# Interface mutations in a nanobody designed against a TetR-type regulator domain

The target is the Transcriptional regulator TetR C-terminal Proteobacteria type domain-containing protein from the Terrabacteria group.

Target sequence: MNTAAANETPAEQIKYIALGALEDVRRQPEVFRFYLNLFTQPKLDPVVAKYSKMLMDEQARQFEVQTEMFKKLGVKNPRKRSLYFSSTLQGIMLMFSTYPDNFPLEEVKAQIIEEFCCL

Starting nanobody (the binder), numbered sequentially: QVQLQESGGGLVQPGGSLRLSCAASGFTFRPYIMGWFRQAPGKEREFVAASNRLSGSTNYADSVKGRFTISTDNAKNTVYLQMNSLNSGDTAVYYCAAASPYSLLPDLAKSYEYWGQGTQVTVSS

Structure prediction before any mutation:
């Protein structure tokens, strides 16, 4: 199941994931911090547990679609590359969301796109 | 500039059907999560339906399950809401909303960064 826009190349699909995520954190860093708090809390509260599971399940589905993009891009180990991309992207989002005044988001955005979206 | 443009609203009799459309333009990324919310006069905005085009997930409010169907046209960056078996409780302004894949709670309005201006749906006999 590939729900990305028709006619996009795998490189464009990966680029759009990064651009979208970084634009969201730029506009509303507090929303990303809310998701982090939800993921990192102990799962003792039934409400927290429910939403954490919903987020984890959705992230798992998205990760599988993203891994297929890397497979189509032709990288050596698509799953490891997809993990590295997601880890790098989330790290950038974390840094910006906590240090927005001193984090060079546009430069780092260009760097992650160059690293992952061009062979 | 980012724009979401709803269309397809109007007046319909109880039991009737309408199809809403929302076209997205001006994004420098793909808005993989698109959703519909509605607001009746004097009430808070409430979730209706959402589609996550990256994961393939769809979500519906309990009040519309079985009657409304969300769908997408990936080539046109457009989301549709097919509304069947309409009743007076469905009368509201319907808003389209969009977010990236990291906005993962699709039934929460705060998960959406972009909103349309709304289209009126009126169900009256």
């Amino acid at each position: 199941m590939n729900t990305a826009a028709a006619n996009e190349t795998p490189a464009e699909q990966i680029k759009y994931i990064a651009l979208g995520a970084l634009e969201d954190v730029r506009r509303q860093p507090e929303v990303f911090r809310f998701y982090l708090n939800l993921f990192t809390q102990p799962k003792l509260d039934p409400v927290v547990a429910k939403y954490s599971k919903m987020l984890m399940d959705e992230q798992a589905r998205q990760f599988e679609v993203q891994t297929e993009m890397f497979k189509k891009l032709g990288v050596k180990n698509p799953r490891k590359r997809s993990l590295y991309f997601s880890s790098t992207l989330q790290g950038i989002m974390l840094m910006f969301s906590t240090y927005p005044d001193n984090f060079p988001l546009e430069e780092v955005k260009a760097q992650i796109i160059e690293e992952f979206c061009c062979l | 500039q980012v724009q979401l443009q709803e269309s397809g609203g109007g007046l319909v009799q109880p039991g009737g059907s309408l199809r809403l459309s929302c076209a997205a333009s001006g994004f420098t990324f793909r808005p993989y999560i698109m959703g519909w919310f509605r607001q009746a006069p004097g009430k808070e905005r409430e979730f209706v339906a959402a589609s996550n085009r990256l994961s393939g997930s769809t979500n519906y409010a309990d009040s519309v399950k079985g009657r409304f169907t969300i769908s997408t046209d990936n080539a046109k960056n457009t989301v549709y809401l097919q509304m069947n078996s309409l009743n007076s409780g469905d009368t509201a302004v319907y808003y389209c909303a969009a977010a990236s894949p990291y906005s993962l709670l699709p039934d929460l309005a705060k998960s959406y960064e972009y909103w349309g201006q709304g289209t009126q749906v009126t169900v009256s006999s």

All complexes described here are computational models, and all binding outcomes are predicted rather than measured.

## Ser55Asn

Ser55Asn lowers predicted affinity relative to the starting design, which is the current lead. In the binder's CDR2, Ser55 hydrogen-bonds to target Glu58 and rests against Arg61 and Gln62. Asparagine is also polar but may be too large for this space. The mutant has no reliable modeled placement, so its contacts are unknown.

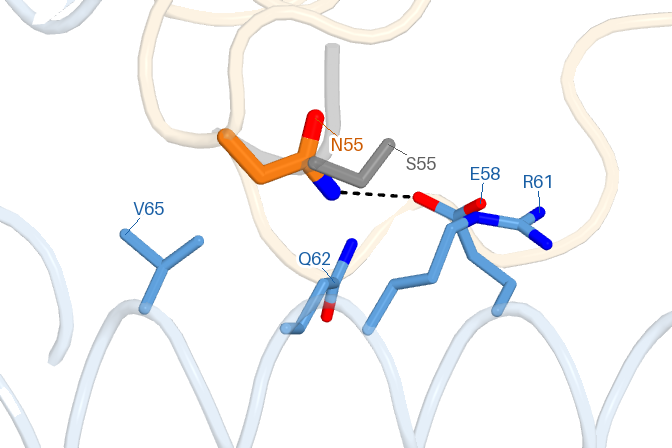
Ser55Asn near target Glu58, Arg61, Gln62 and Val65, with the old side chain gray, the new one orange and target residues blue. Dashes in these pictures mark polar contacts in a single prediction; only those that persist from model to model count as bonds in the text.

## Phe29Leu/Arg30Lys/Ser55Gln

Following Phe29Leu/Arg30Lys/Ser55Gln, the target is expected to be bound less well than by the current lead. In CDR1, Phe29 covers target Leu19, Gly20 and Glu23, while Arg30 forms a salt bridge with Glu8. The mutations preserve hydrophobicity and charge but change both shapes, and position 55 again grows. Docking is uncertain, and no single mutation can be blamed.

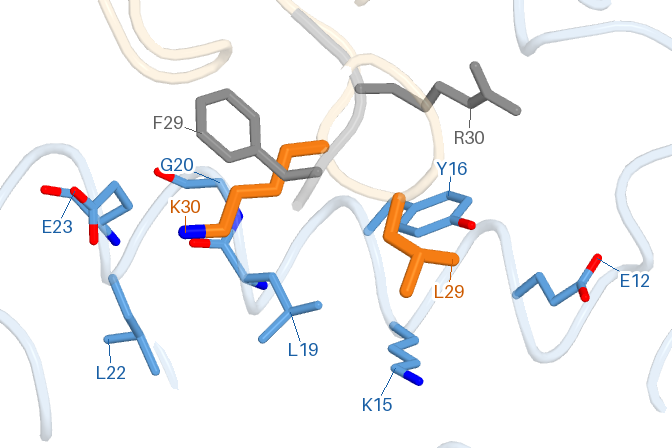
Arg30Lys and Phe29Leu, overlaid on the earlier pose, near target Tyr16, Leu19, Gly20 and Glu23.

## Ser55Pro/Tyr102His/Ser103Ala

With Ser55Pro/Tyr102His/Ser103Ala, the binder is predicted to engage the target less readily. It loses the serine hydroxyls that bond to target Glu58 and Asp24. In CDR3, a smaller, more polar ring replaces Tyr102, which lies against target Ala21, Leu89, Gln90 and Met93. Any of these changes could contribute, and the complex is too uncertain to distinguish them.

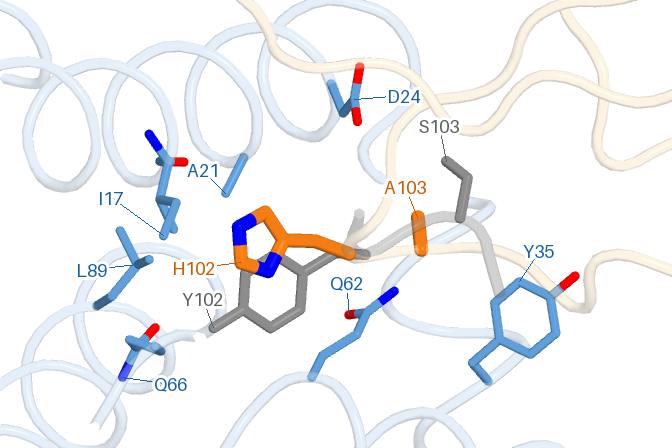
Tyr102His and Ser103Ala near target Ala21, Asp24, Gln62 and Leu89.

## Tyr32Thr/Arg53His/Glu113Asn

For Tyr32Thr/Arg53His/Glu113Asn, predicted binding is essentially unchanged, and the current lead stays. Binder Tyr32 and Arg53 only graze the target, and their replacements make no lasting contact. In CDR3, Asn113 removes a negative charge beside target Asp24, retains the backbone hydrogen bond to Arg27 and adds a bond to Gln28.

The binder also repositions: its Leu108 reaches target Phe34 and Tyr51, while its Arg30 leaves target Tyr16. Gains and losses may cancel.

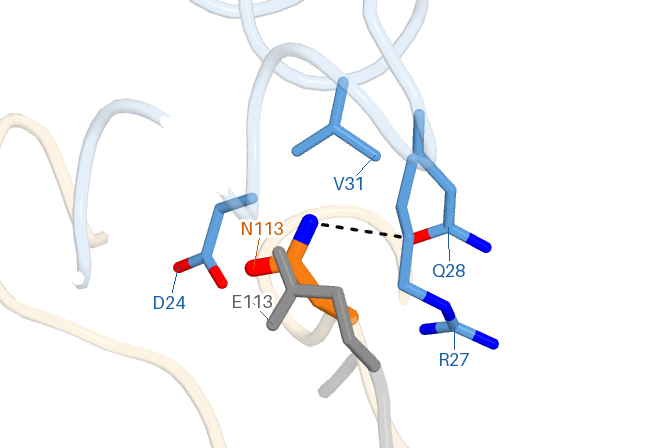
Glu113Asn near target Asp24, Arg27, Gln28 and Val31.

## Asn52His/Leu54Asn/Tyr102Asn

Asn52His/Leu54Asn/Tyr102Asn underperforms the current lead in predicted binding. In CDR2, Asn52 hydrogen-bonds to target Glu58, and Leu54 sits against Ile17, Gln62 and Val65. Replacing both Leu54 and Tyr102 with a small amide plausibly sacrifices nonpolar packing, although the histidine may also matter. No dependable binding mode emerges.

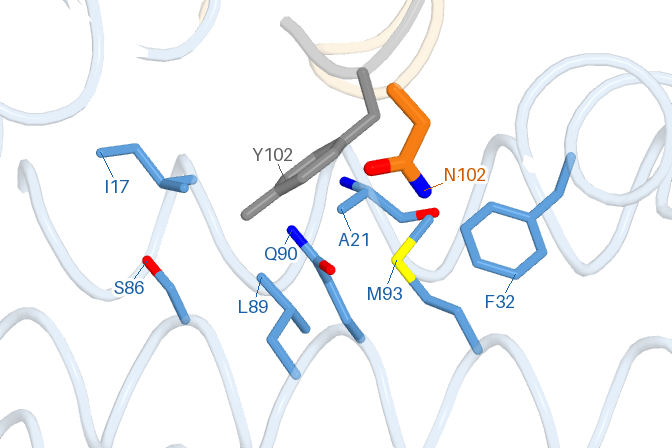
Tyr102Asn, overlaid on the earlier pose, near target Ala21, Leu89, Gln90 and Met93.

## Asn52Asp

Asn52Asp reduces computed affinity. Aspartate has nearly the shape of asparagine, but it replaces a hydrogen-bond donor with a negative charge next to target Glu58. Loss of that bond and charge repulsion are likely causes, though the mutant's position on the target is unresolved.

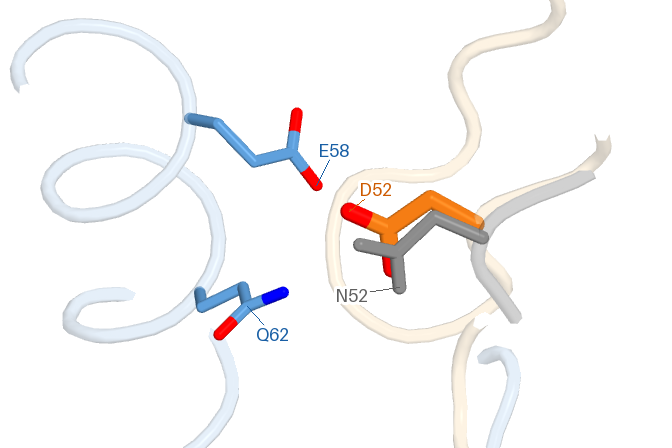
Asn52Asp, overlaid on the earlier pose, near target Glu58 and Gln62.

## Tyr112His

After Tyr112His, the target is predicted to be held more weakly than by the current lead, and the modeled arrangement is unreliable. This CDR3 tyrosine only brushes target Gln28, so its contacts do not explain the result. It may instead support the shape of the loop.

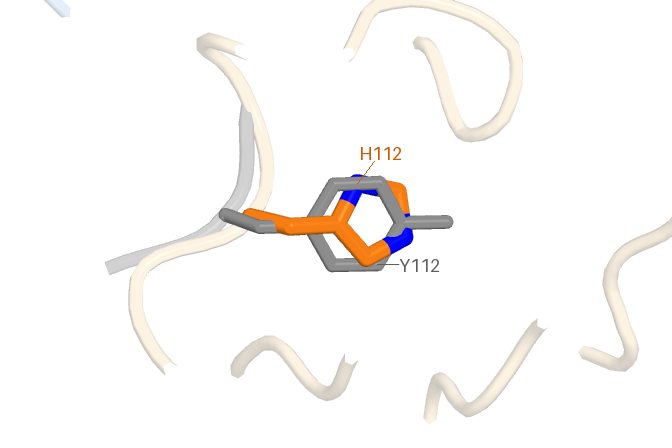
Tyr112His, with no target residue close enough to be drawn.

## Phe29Arg

Carrying Phe29Arg, the binder is expected to bind less readily. Arginine could in principle pair with target Glu23, but no trustworthy complex forms in the model. The helical surface at target Leu19 and Gly20 probably suits a flat, nonpolar ring better than a flexible, charged chain.

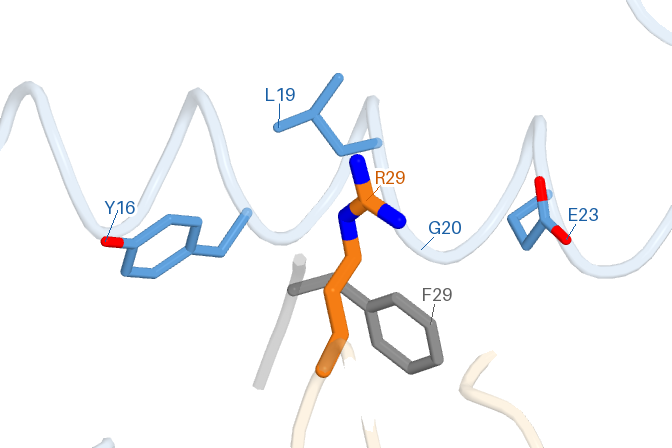
Phe29Arg near target Tyr16, Leu19, Gly20 and Glu23.

## Leu54Ala

With Leu54Ala, predicted binding deteriorates relative to the current lead, and the binder's placement becomes doubtful. Alanine is nonpolar but probably too short to reach target Ile17, Gln62 and Val65 as leucine does. Hydrophobic bulk therefore appears useful here.

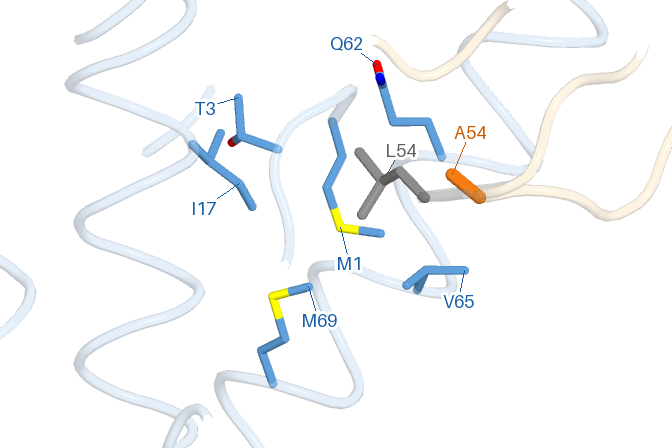
Leu54Ala near target Ile17, Gln62, Val65 and Met69.

## Glu113Ser

Glu113Ser outperforms the current lead by a large predicted margin and replaces it. Glutamate places a like charge against target Asp24, whereas serine hydrogen-bonds to both Asp24 and Gln28 and keeps the backbone bond to Arg27. Elsewhere, binder Asn52 gains a bond to target Gln62, while binder Ser57 and Leu105 lose contact with target Arg61 and Leu55, respectively.

Exchanging repulsion for a hydrogen bond is the likely benefit. Asn113 also removed the charge, without a net gain, but it did not bond to target Asp24 and came with other mutations.

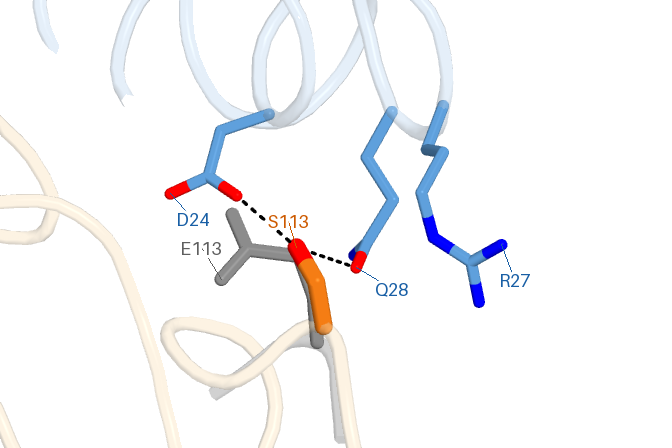
Glu113Ser near target Asp24, Arg27 and Gln28.

## Phe29Ile/Leu54Glu/Ser113Tyr

Phe29Ile/Leu54Glu/Ser113Tyr sends predicted affinity far below that of the current lead, which now carries Ser113. The mutant removes the ring lying over target Leu19 and Gly20, brings a charge toward Ile17 and Val65, and puts a bulky residue beside Asp24. Each change is plausibly harmful, but their shares are unknown and no credible complex is obtained.

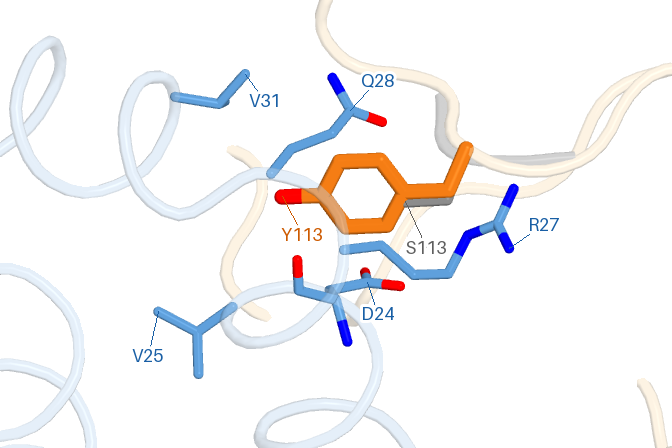
Ser113Tyr, overlaid on the earlier pose, near target Asp24, Arg27 and Gln28.

## Arg30Glu

Following Arg30Glu, the target is expected to be bound less tightly. Glu30 still touches target Glu8 and Tyr16, but the salt bridge with Glu8 becomes a like-charge pairing, which probably accounts for the decline. Binder Ser57 regains its bond to target Arg61, while binder Asn52 and Lys110 lose target Gln62 and Phe34, respectively.

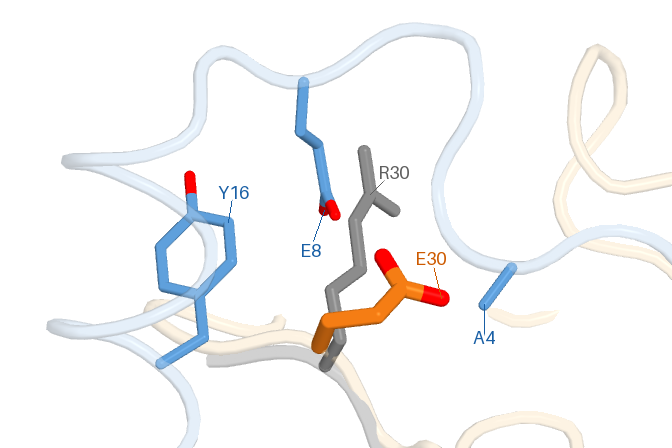
Arg30Glu near target Ala4, Glu8 and Tyr16.

## Ala99Ser

With Ala99Ser, the binder is predicted to bind about as before, and the mutation is not kept. In CDR3, alanine makes only marginal contact with target Asp24, whereas serine hydrogen-bonds to it. The bond between binder Asn52 and target Gln62 disappears, possibly offsetting that addition.

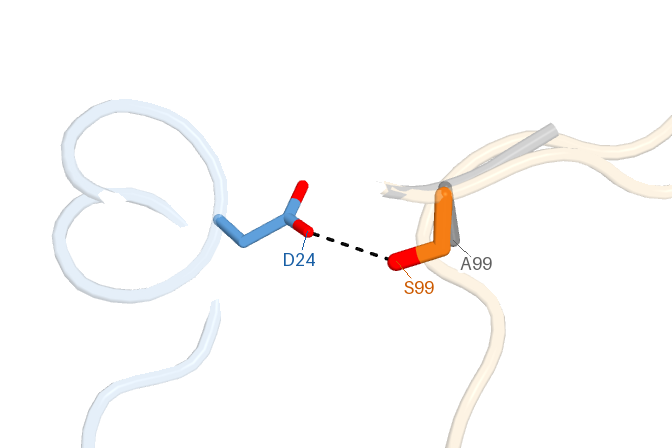
Ala99Ser beside target Asp24.

## Pro101Ser

For Pro101Ser, predicted binding improves, and this mutant becomes the current lead. Serine gives up proline's contact with target Ile17 but preserves the backbone hydrogen bond to Gln62. Binder Ser57, Leu104 and Leu108 gain contacts with target Arg61, Glu58 and Phe34, respectively, while binder Asn52 and Ser55 lose theirs with target Gln62. Removing the rigid proline ring may let CDR3 settle more favorably.

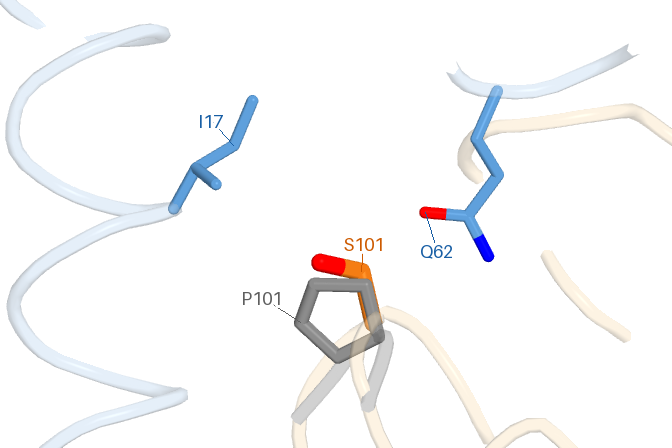
Pro101Ser near target Ile17 and Gln62.

## Ala99Ser/Ser100Thr/Ser101Asn

Ala99Ser/Ser100Thr/Ser101Asn surpasses the current lead in predicted binding and is carried forward. Thr100 stays against target Gly20 and bonds to its backbone, giving up the bonds Ser100 made to Asp24. Asn101 trades the backbone bond to target Gln62 for a hydrogen bond to Asp24 and packing against Ala21 and Asp24. Ser99 now only skims target Asp24.

Binder Tyr32 also settles against target Tyr16 and Ile17, bonding to the Ile17 backbone. Binder Arg30, Leu54 and Tyr102 release target Tyr16, Val65 and Leu89, respectively. A better fit along the helix bearing target Gly20 may explain the gain. Ala99Ser was neutral alone in the earlier background, but no mutation is isolated here.

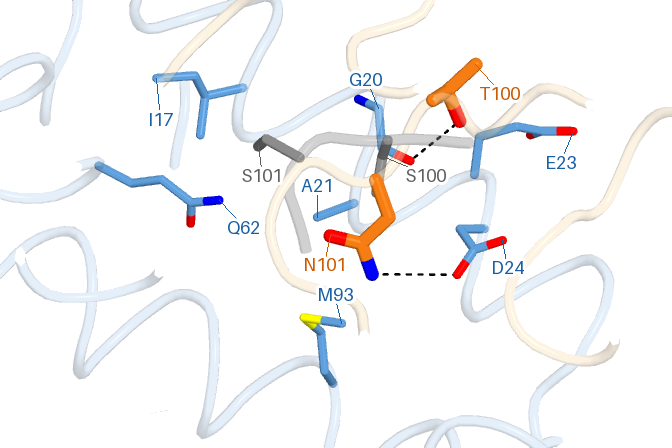
Ser100Thr and Ser101Asn near target Gly20, Ala21, Asp24 and Gln62.

## Thr28Gly

Thr28Gly leaves computed affinity about level and is not adopted. Neither threonine nor glycine at this CDR1 position makes persistent contact with the target, consistent with the side chain contributing little.

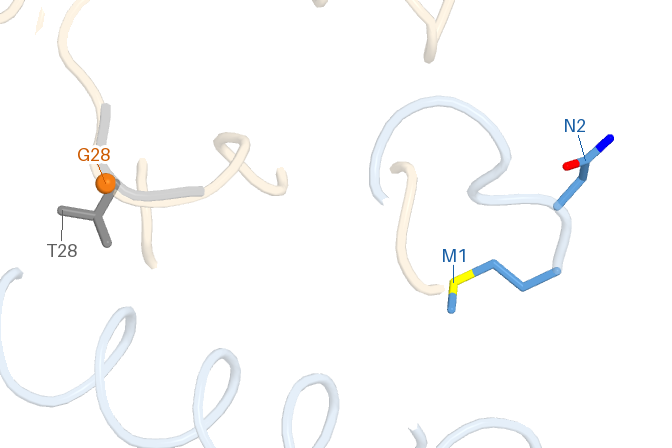
Thr28Gly near target Met1 and Asn2.

## Ser113Leu

After Ser113Leu, the target is predicted to be bound less well than by the current lead. Leucine touches target Asp24, Arg27 and Gln28 but makes none of serine's hydrogen bonds to them. Binder Tyr32 and Ser103 also lose their bonds to target Ile17 and Gln59, respectively. New bonds from binder Ser99 and the Asn101 backbone to target Asp24 apparently do not compensate, suggesting that nonpolar bulk is a poor match for this polar site.

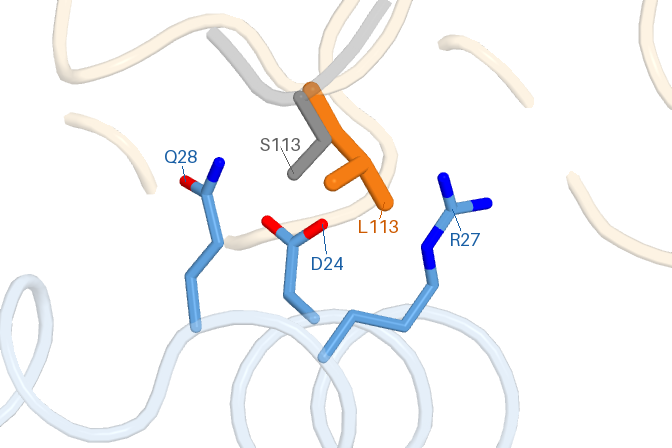
Ser113Leu near target Asp24, Arg27 and Gln28.

## Final design

The best design carries Ala99Ser/Ser100Thr/Pro101Asn/Glu113Ser, all in CDR3. It is predicted to bind far better than the starting nanobody, with a confidently modeled interface.

Final sequence: QVQLQESGGGLVQPGGSLRLSCAASGFTFRPYIMGWFRQAPGKEREFVAASNRLSGSTNYADSVKGRFTISTDNAKNTVYLQMNSLNSGDTAVYYCAASTNYSLLPDLAKSYSYWGQGTQVTVSS

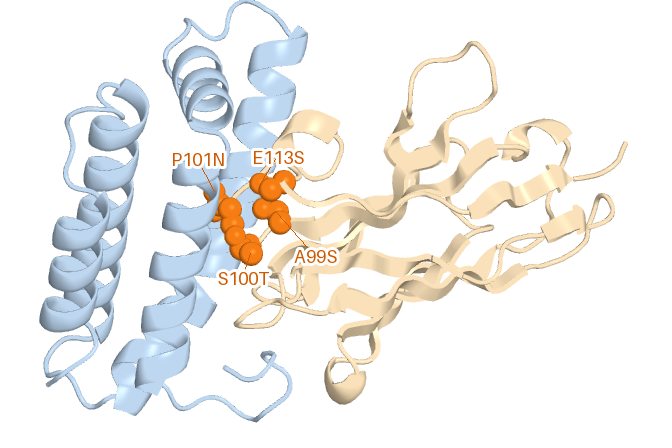
The final complex, with the target pale blue, the binder pale orange and side chains that differ from the start as orange spheres.

## What the target asks of a binder

Around target Asp24, the predictions favor small, uncharged hydrogen-bonding residues. The clearest case is binder Ser113, which bonds to target Asp24, Arg27 and Gln28. Binder Thr100 and Asn101, supported only as part of a combination, engage target Gly20, Ala21 and Asp24.

The models also favor keeping binder Phe29 over target Tyr16, Leu19 and Gly20, and binder Leu54 against target Ile17 and Gln62. Target Glu58 is served by compact donors at binder positions 52, 55 and 57. Binder Tyr102 remains at the interface, although it was only changed alongside other residues, and Tyr112 appears worth keeping despite little contact. Binder Leu104, Leu105 and Leu108 cover a largely aromatic patch of target Phe34, Tyr35, Tyr51 and Leu55, but were never varied.

The predictions disfavor acidic residues at binder positions 30, 52 and 113, where they face target carboxylates. They also argue against arginine at 29, a shortened side chain at 54, a larger one at 55, proline at 101 and hydrophobic bulk at 113.